# Designing a nanobody against a Granulibacter bethesdensis transcriptional regulatory protein

Target, a transcriptional regulatory protein from Granulibacter bethesdensis (possibly one domain of it): MHQYEPYPISIPARTSETMTMLDVTADICPMTFVRTRIALDKLPSGALLSVLTAGDEASRNVPQSAAALGHEIIAIEHPQPGQTRILIRRQ

Starting nanobody, numbered sequentially rather than by an antibody scheme: QVQLQESGGGLVQAGGSLRLSCTTSGLTSPPYWESWFRQAPGEEREFVGAIRWSNGRTDYADSVKGRFTISRDNAKNTFYLQMNSLKTEDTAVYYCAAMQEIDYETNTFRRYWGQGTQVTVSS

Here is the predicted structure of the unmutated complex.
Amino acid sequence: MHQYEPYPISIPARTSETMTMLDVTADICPMTFVRTRIALDKLPSGALLSVLTAGDEASRNVPQSAAALGHEIIAIEHPQPGQTRILIRRQ
Amino acid sequence: QVQLQESGGGLVQAGGSLRLSCTTSGLTSPPYWESWFRQAPGEEREFVGAIRWSNGRTDYADSVKGRFTISRDNAKNTFYLQMNSLKTEDTAVYYCAAMQEIDYETNTFRRYWGQGTQVTVSS
């Protein structure tokens, strides 16, 4: 399962830190947000999820929806045109 | 045990050049990305650039694009940051990092950090 290779995230932990990577660039809303919620629900509190989105709608909806569920948005990055990476800490 | 060690930091005049090295050990497989970050006093750590192991693709922060170059020597398990046309704004502690997959089934990765090396650019 290496079709998605992770892009470096600009905001680091102070020590080595694990993170789960999710690529929803091939999805259309609401599936982008549904898959993000499923991934967050599987993680323990405090764990990190990195979500890669494509397009304006997902780039707004994914962080808004995660924040509405109470999770912390750690960083938002733009690794290339049309793509947004959102780093989320599971509450 | 994975270890990353930076070297090559120091004092340099504005307009000058400096090359940083990061030697990696303990990796069980090649990392996906090898990268450089930096942190100035009172600032958050920021991305500088990265090189992708599989194909050598590089990406850079806008503030360093055209001035900094990342390269890798596979035989030495070492990657580099060549910094040219240095500005006082480049003064920071520079950290190298490597990202490696640790659990294929859960798509889980770990990022390892070096301890940092100081770069000071004087006017």

Every structure and outcome here is a computed prediction, and none rests on a binding measurement.

## Trial 1: Tyr32Ile and Asn107Phe

The binder trades an aromatic ring for a branched aliphatic chain in CDR1, and an amide for a ring in CDR3. The starting design, our first incumbent, has no reliable placement on the target, so neither old residue has assignable contacts.

The variant scores below the start. It also lacks a dependable pose, leaving the loss unexplained.

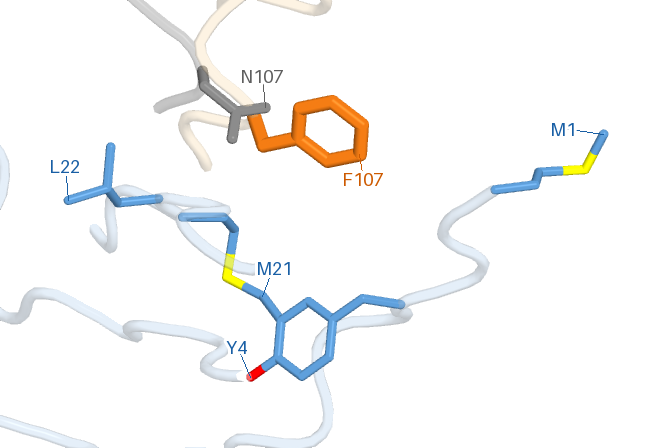
Asn107Phe near target Met1, Tyr4, Met21 and Leu22, with the old side chain gray, the new one orange and target residues blue. Throughout, dashed lines are the polar contacts of just the one model drawn; the description keeps to bonds found in a majority of the models.

## Trial 2: Thr108Ile and Phe109Gly

These CDR3 swaps remove a hydroxyl and an entire aromatic side chain. Again, the old contacts are unknown.

Predicted binding is weaker, and the start remains the incumbent. Glycine may loosen the loop, but no trustworthy pose supports that inference.

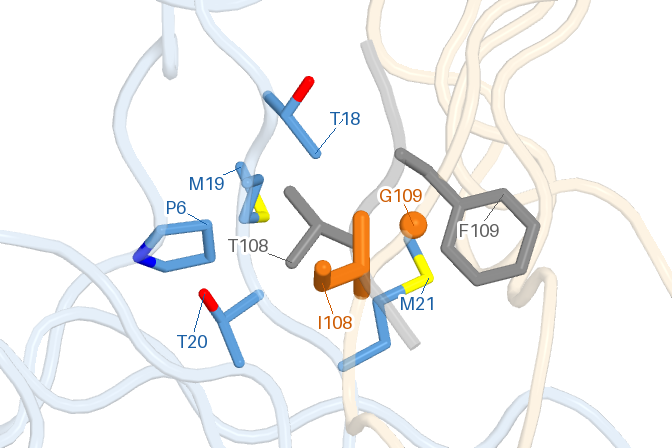
Thr108Ile and Phe109Gly beside target Thr18, Met19, Thr20 and Met21.

## Trial 3: Trp33Gln and Ile51Gln

Glutamine replaces two hydrophobic residues, in CDR1 and CDR2, neither with known contacts.

The predicted gain is large, and this variant becomes the incumbent. A credible pose emerges: Gln33 rests against target Pro8 and hydrogen-bonds to the backbone of target Ile9, while Gln51 only grazes that proline. An amide plausibly suits a target loop with backbone groups available for pairing, although the two swaps share the credit.

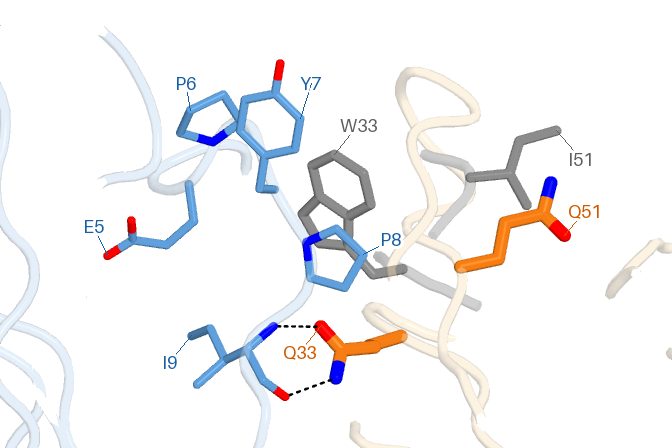
Trp33Gln and Ile51Gln beside the target stretch from Glu5 to Ile9.

## Trial 4: Arg57His and Asn107Leu

In CDR2, Arg57 lies against target Pro6 and Tyr7. In CDR3, Asn107 makes a backbone-to-backbone hydrogen bond with target Met21.

The modelled interaction gets much weaker, and the pose becomes uncertain. Histidine may lack the reach to cover the target loop. Leucine could in principle keep the backbone bond, so its part is unclear.

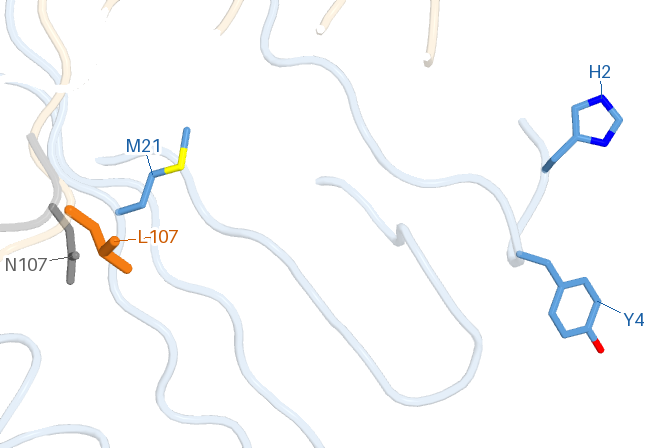
Asn107Leu with target His2, Tyr4 and Met21.

## Trial 5: Tyr32Phe and Glu101Tyr

Tyr32, which touches target His2 and Met21, loses its hydroxyl. Glu101 in CDR3, which brushes target His2, becomes aromatic.

This pair is predicted to diminish binding sharply. No reliable pose survives. The hydroxyl may matter, or a bulky ring at 101 may crowd the target's N-terminus.

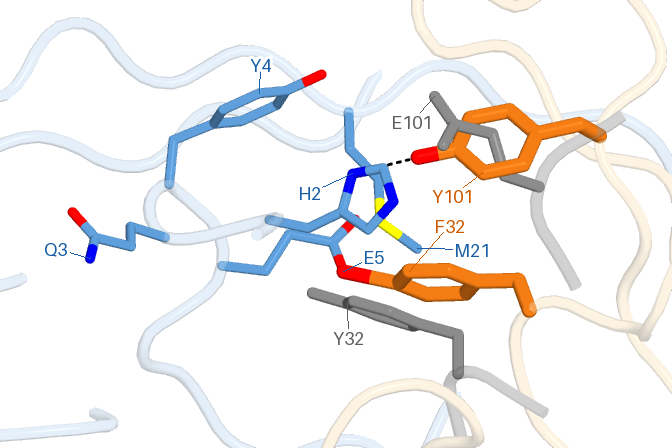
Tyr32Phe and Glu101Tyr near target His2, Tyr4 and Met21.

## Trial 6: Gln33Trp and Ser54Arg

Tryptophan returns in place of Gln33, which contacts target Pro8 and bonds to the target's Ile9 backbone. Ser54 in CDR2 has no consistent partner.

The variant scores far below the incumbent and cannot be placed with confidence. This fits a need for the glutamine's hydrogen bond, though the added arginine could also be responsible.

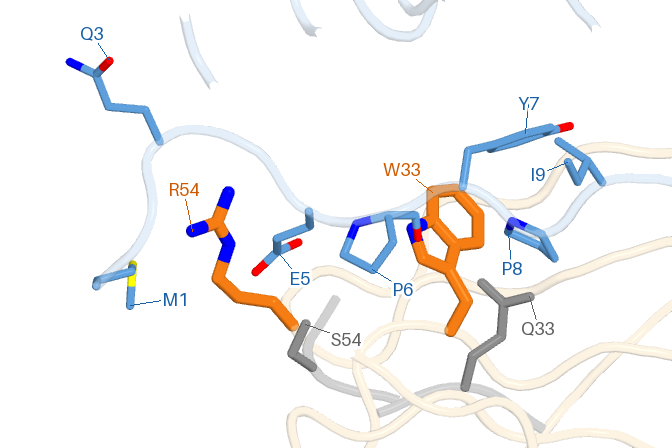
Gln33Trp and Ser54Arg along the target's N-terminal segment, including Pro6, Pro8 and Ile9.

## Trial 7: Arg52Ser and Asn55Ser

Two CDR2 residues shrink to serine. Arg52 hydrogen-bonds to the backbone of target Glu5 and Tyr7, and Asn55 to that of target Pro6.

The swaps are predicted to boost binding, and both are carried forward. Ser52 gives up arginine's bonds and sits against target Pro8. Ser55 keeps the bond to target Pro6 and adds packing there, while binder Tyr32 gains contact with target Ile9. Small side chains probably let this proline-rich stretch settle closer, outweighing the lost bonds.

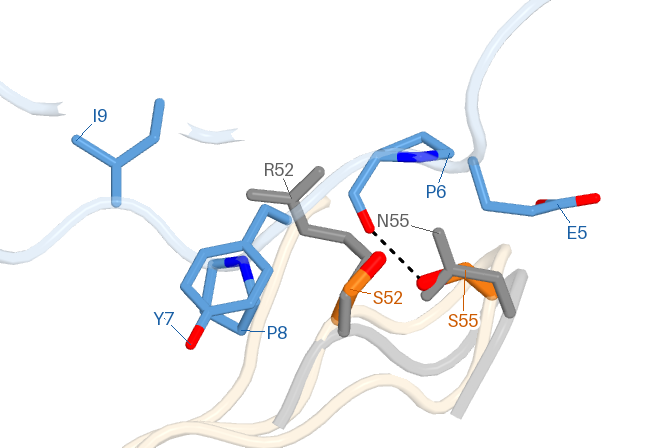
Arg52Ser and Asn55Ser with target Glu5, Pro6, Tyr7, Pro8 and Ile9.

## Trial 8: Arg57Lys and Arg111Tyr

Arg57 leans on target Tyr7. Arg111 in CDR3 does much more: it packs against target Ile11, hydrogen-bonds to the backbone of target Ile11 and Pro12, and holds target Glu17 through both a salt bridge and a backbone pairing.

A large predicted loss follows. Lys57 still touches the target, at Pro6 and Tyr7, but Tyr111 meets only target Pro12. Binder Phe37 and Arg45 lose target Ala13, and new packing by Phe37 and Met99 does not compensate. The likely cost is arginine's polar network, which a neutral ring cannot reproduce.

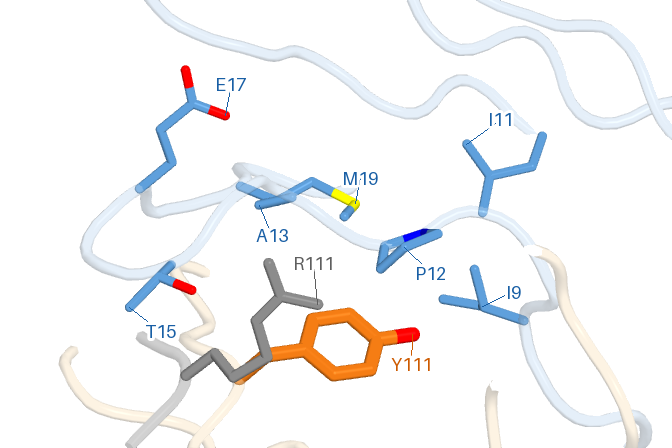
Arg111Tyr among target Ile11, Pro12, Ala13 and Glu17.

## Trial 9: Ser52Phe and Phe109His

Ser52, against target Pro8, grows into a ring. Phe109, which pairs backbones with target Met19 and covers target Met21, becomes more polar.

Predicted binding is far weaker, and the binder docks differently. His109 retains both contacts, whereas Phe52 merely skims target Pro79. Perhaps the ring cannot fit where serine sat, though histidine may also suit methionine less well.

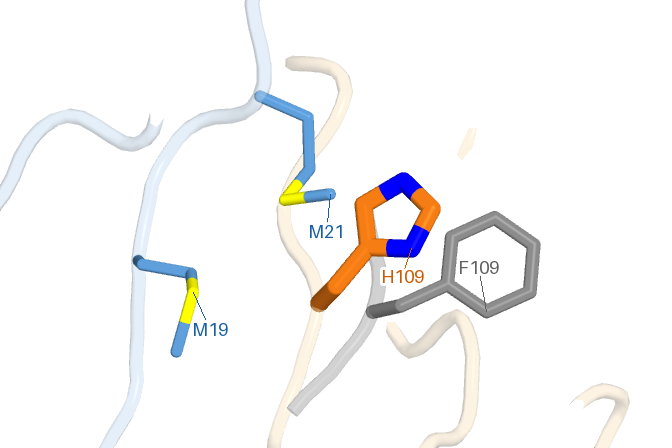
Phe109His with target Met19 and Met21, the old binder laid onto the new pose.

## Trial 10: Tyr32Asn and Thr108Leu

Tyr32 spans target Ile9 and Met21, and Thr108 hydrogen-bonds to target Thr20.

The result scores below the incumbent. Asn32 only brushes target Pro6, Leu108 makes glancing contact with target Thr18 through Thr20, and binder Ser55 loses its bond to target Pro6. Each swap seems mismatched: a short amide cannot bridge two hydrophobic residues, and leucine has no hydroxyl to offer threonine.

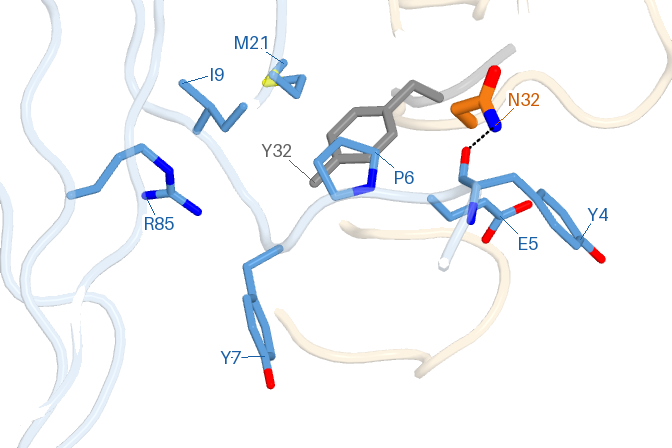
Tyr32Asn with target Tyr4, Pro6, Ile9 and Met21.

## Trial 11: Gln33Val and Phe109Ile

Both positions receive beta-branched hydrophobic residues. Gln33 touches target Pro8 and bonds to the target's Ile9 backbone, while Phe109 engages target Met19 and Met21.

The modelled interaction weakens greatly, and the pose shifts. Val33 packs against target Tyr7 and Ile9 without a hydrogen bond. Ile109 keeps its backbone pairing and touches target Tyr7, Met19 and Met21. Binder Ala50, Ser54 and Asp59 find new partners, but Tyr32 loses both of its own. Glutamine's directional bond may be what holds the loop in register.

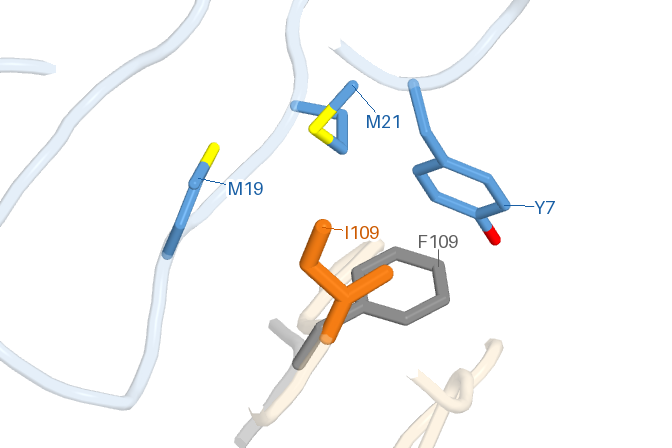
Phe109Ile beside target Tyr7, Met19 and Met21.

## Trial 12: Phe109Ile and Arg111Tyr

Two swaps already seen are now combined. Phe109 contacts target Met19 and Met21, and Arg111 ties together target Ile11, Pro12 and Glu17.

The combination scores far below the incumbent, with no dependable pose. Both residues pair with the target's backbone, so altering them together may unseat this part of CDR3.

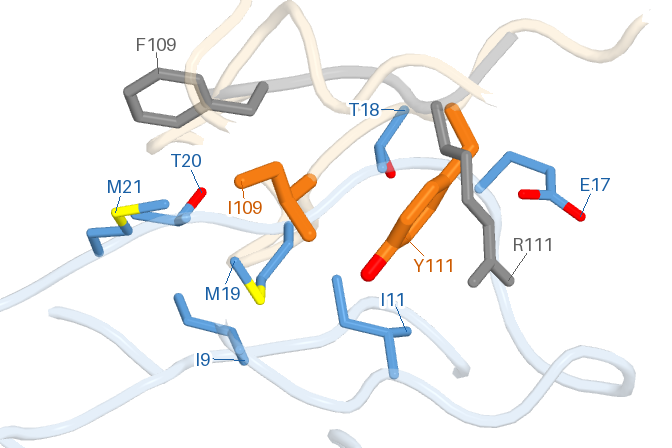
Phe109Ile and Arg111Tyr near target Ile11, Glu17, Met19 and Met21, the variant laid onto the earlier design's pose.

## Trial 13: Gln51Ile and Ser55Asn

Two CDR2 positions revert to their starting residues. Gln51 has only marginal contact with target Pro8, while Ser55 packs on target Pro6 and bonds to its backbone.

The predicted loss is large. Ile51 has no steady partner, and Asn55 keeps the packing but not the bond. Asparagine made that bond earlier, so its fit may depend on its neighbours. Position 51 may act indirectly, by shaping the loop.

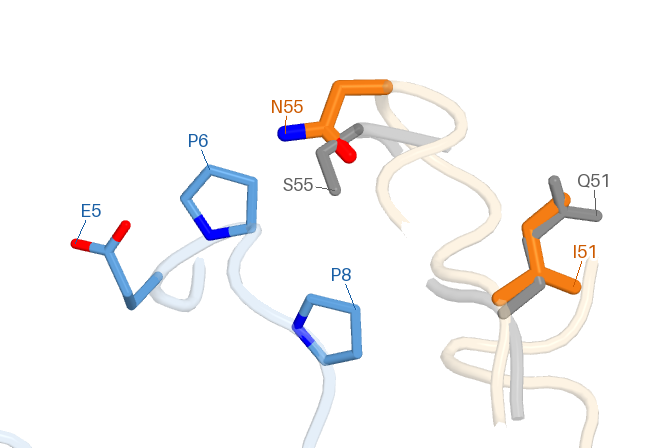
Gln51Ile and Ser55Asn near target Glu5, Pro6 and Pro8.

## Trial 14: Asp103Asn and Asn107Phe

In CDR3, Asp103 has no lasting target contact and loses its charge. Asn107, whose backbone pairs with target Met21, becomes aromatic.

Predicted binding is stronger, making this the new incumbent. Phe107 keeps the backbone bond and packs against target His2, Tyr4 and Met21. Binder Glu101 now hydrogen-bonds to target His2, and binder Tyr104 engages target Met1 and His2. The ring probably helps gather the target's N-terminus, though Asn103 could contribute without touching it. Asn107Phe was also part of trial 1's predicted loss, but there it accompanied Tyr32Ile in a binder with no settled pose.

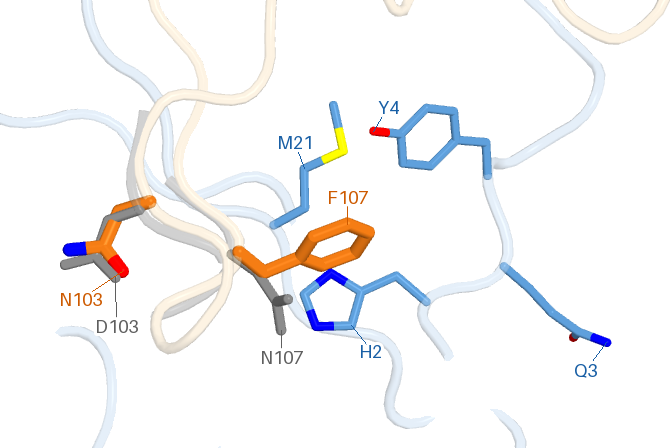
Asp103Asn and Asn107Phe with target His2, Gln3, Tyr4 and Met21.

## Trial 15: Gln33Ala and Phe107Asn

Gln33 now packs against target Pro8 and Ile9, alongside its bond to the latter's backbone. Phe107 contacts target His2, Tyr4 and Met21.

Shrinking both is predicted to diminish binding severely, and the pose is no longer reliable. Earlier incumbents docked with Asn107, which points toward the missing glutamine without isolating it.

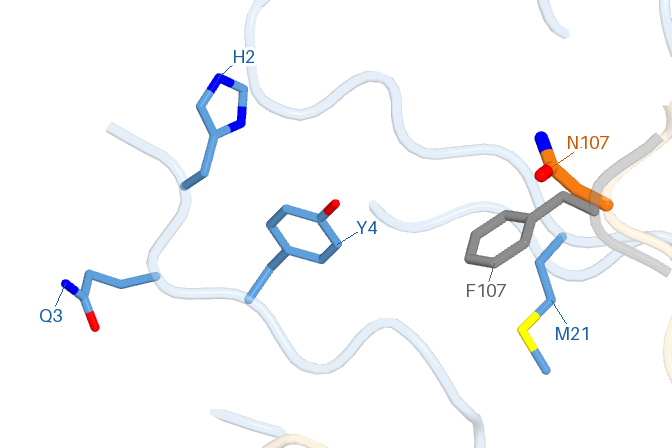
Phe107Asn next to target His2, Tyr4 and Met21.

## Trial 16: Ser55Thr and Phe107Ala

Ser55, packed and bonded against target Pro6, gains a methyl group. Phe107 gives up the ring that touches target His2, Tyr4 and Met21.

The modelled interaction gets weaker. Thr55 preserves serine's contacts, and Ala107 keeps the backbone bond and some packing. However, it cannot reach target Tyr4, which also loses its hydrogen bond from binder Glu101. The ring's likely value is in holding that tyrosine, although a cost from threonine remains possible.

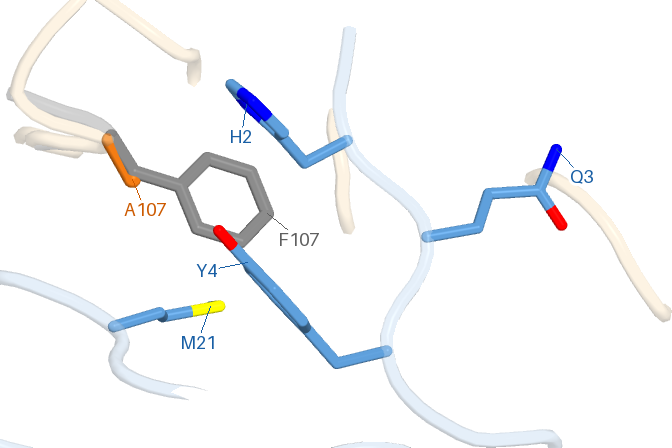
Phe107Ala near target His2, Gln3, Tyr4 and Met21.

## Trial 17: Ser52Ile and Phe109Leu

Ser52 lightly touches target Glu5 through Pro8. Phe109 packs against target Tyr4 and Met21 and pairs backbones with target Met19.

This variant scores far below the incumbent. Ile52 presses against target Pro6 through Pro8, and binder Asp59 gains contact with that last proline. Leu109 loses target Tyr4, and binder Tyr32, Ser55 and Met99 each lose packing. Bulk at 52 may wedge the surfaces apart, while leucine covers less than a ring.

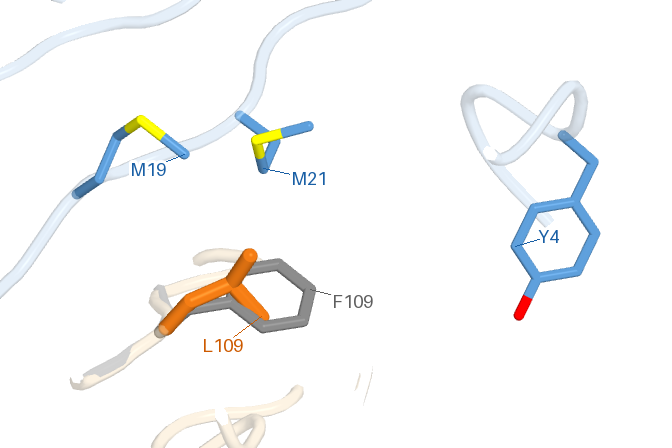
Phe109Leu with target Tyr4, Met19 and Met21.

## Trial 18: Tyr32Gln and Tyr104Phe

Tyr32 packs against target Tyr4, Ile9 and Met21. Tyr104 in CDR3 lies on target Met1 and His2, bonding to the latter through its own backbone.

A large predicted loss results, with no trustworthy pose. Phenylalanine could in principle preserve the contacts at 104, so suspicion falls on position 32, where glutamine poorly replaces a broad aromatic surface.

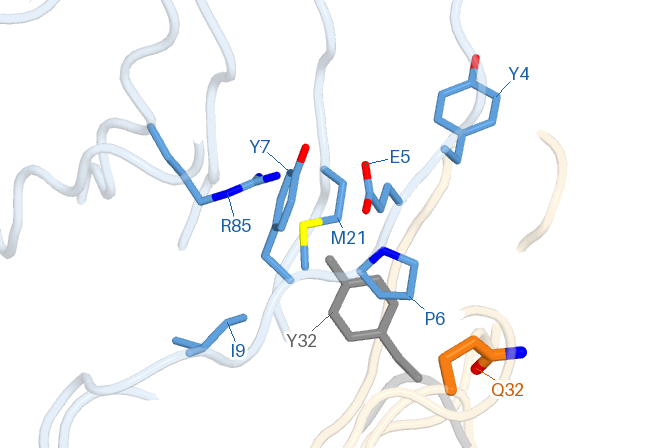
Tyr32Gln among target Tyr4, Pro6, Ile9 and Met21.

## The final design

The best design comes from trial 14: QVQLQESGGGLVQAGGSLRLSCTTSGLTSPPYQESWFRQAPGEEREFVGAQSWSSGRTDYADSVKGRFTISRDNAKNTFYLQMNSLKTEDTAVYYCAAMQEINYETFTFRRYWGQGTQVTVSS

It carries Trp33Gln, Ile51Gln, Arg52Ser, Asn55Ser, Asp103Asn and Asn107Phe. Its predicted binding is far stronger than the start's, and its interface is modelled with confidence.

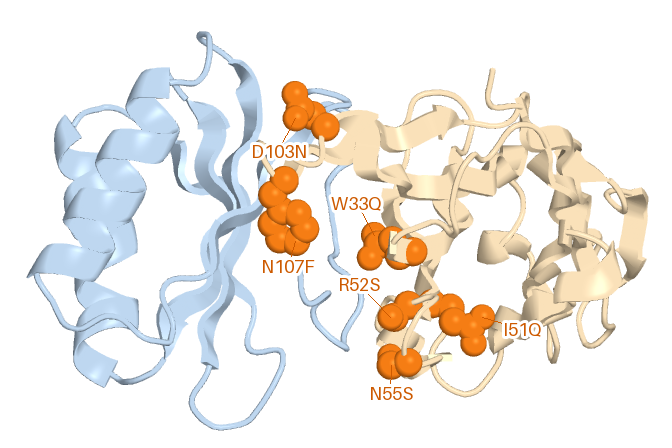
The whole final complex, with the target pale blue, the binder pale orange and side chains that differ from the start as orange spheres.

## What this target wants from a binder

The predictions favor a binder that grips the target's first twenty-one residues, largely through backbone hydrogen bonds. Because swaps came in pairs, each positional preference is an inference.

Along target Pro6 to Ile9, they favor glutamine at binder position 33 to bond with the backbone, small serines at 52 and 55, and Arg57 reaching target Tyr7. Gln51 belongs to the favored combination despite making little contact.

Around target Tyr4 and Met21, they favor aromatic rings: Tyr32, Phe107 and Phe109. Binder Glu101 and Tyr104 secure the target's N-terminus. CDR3 pairs backbones with target Glu17, Met19 and Met21, while Thr108 offers a hydroxyl to target Thr20 and Arg111 a positive charge to target Glu17. Framework residues Phe37, Arg45 and Trp113 add packing around target Ala13.

The predictions disfavor bulk at 52, losing the amide at 33 or the arginine at 111, and replacing the rings at 32 and 109, even with other hydrophobic side chains.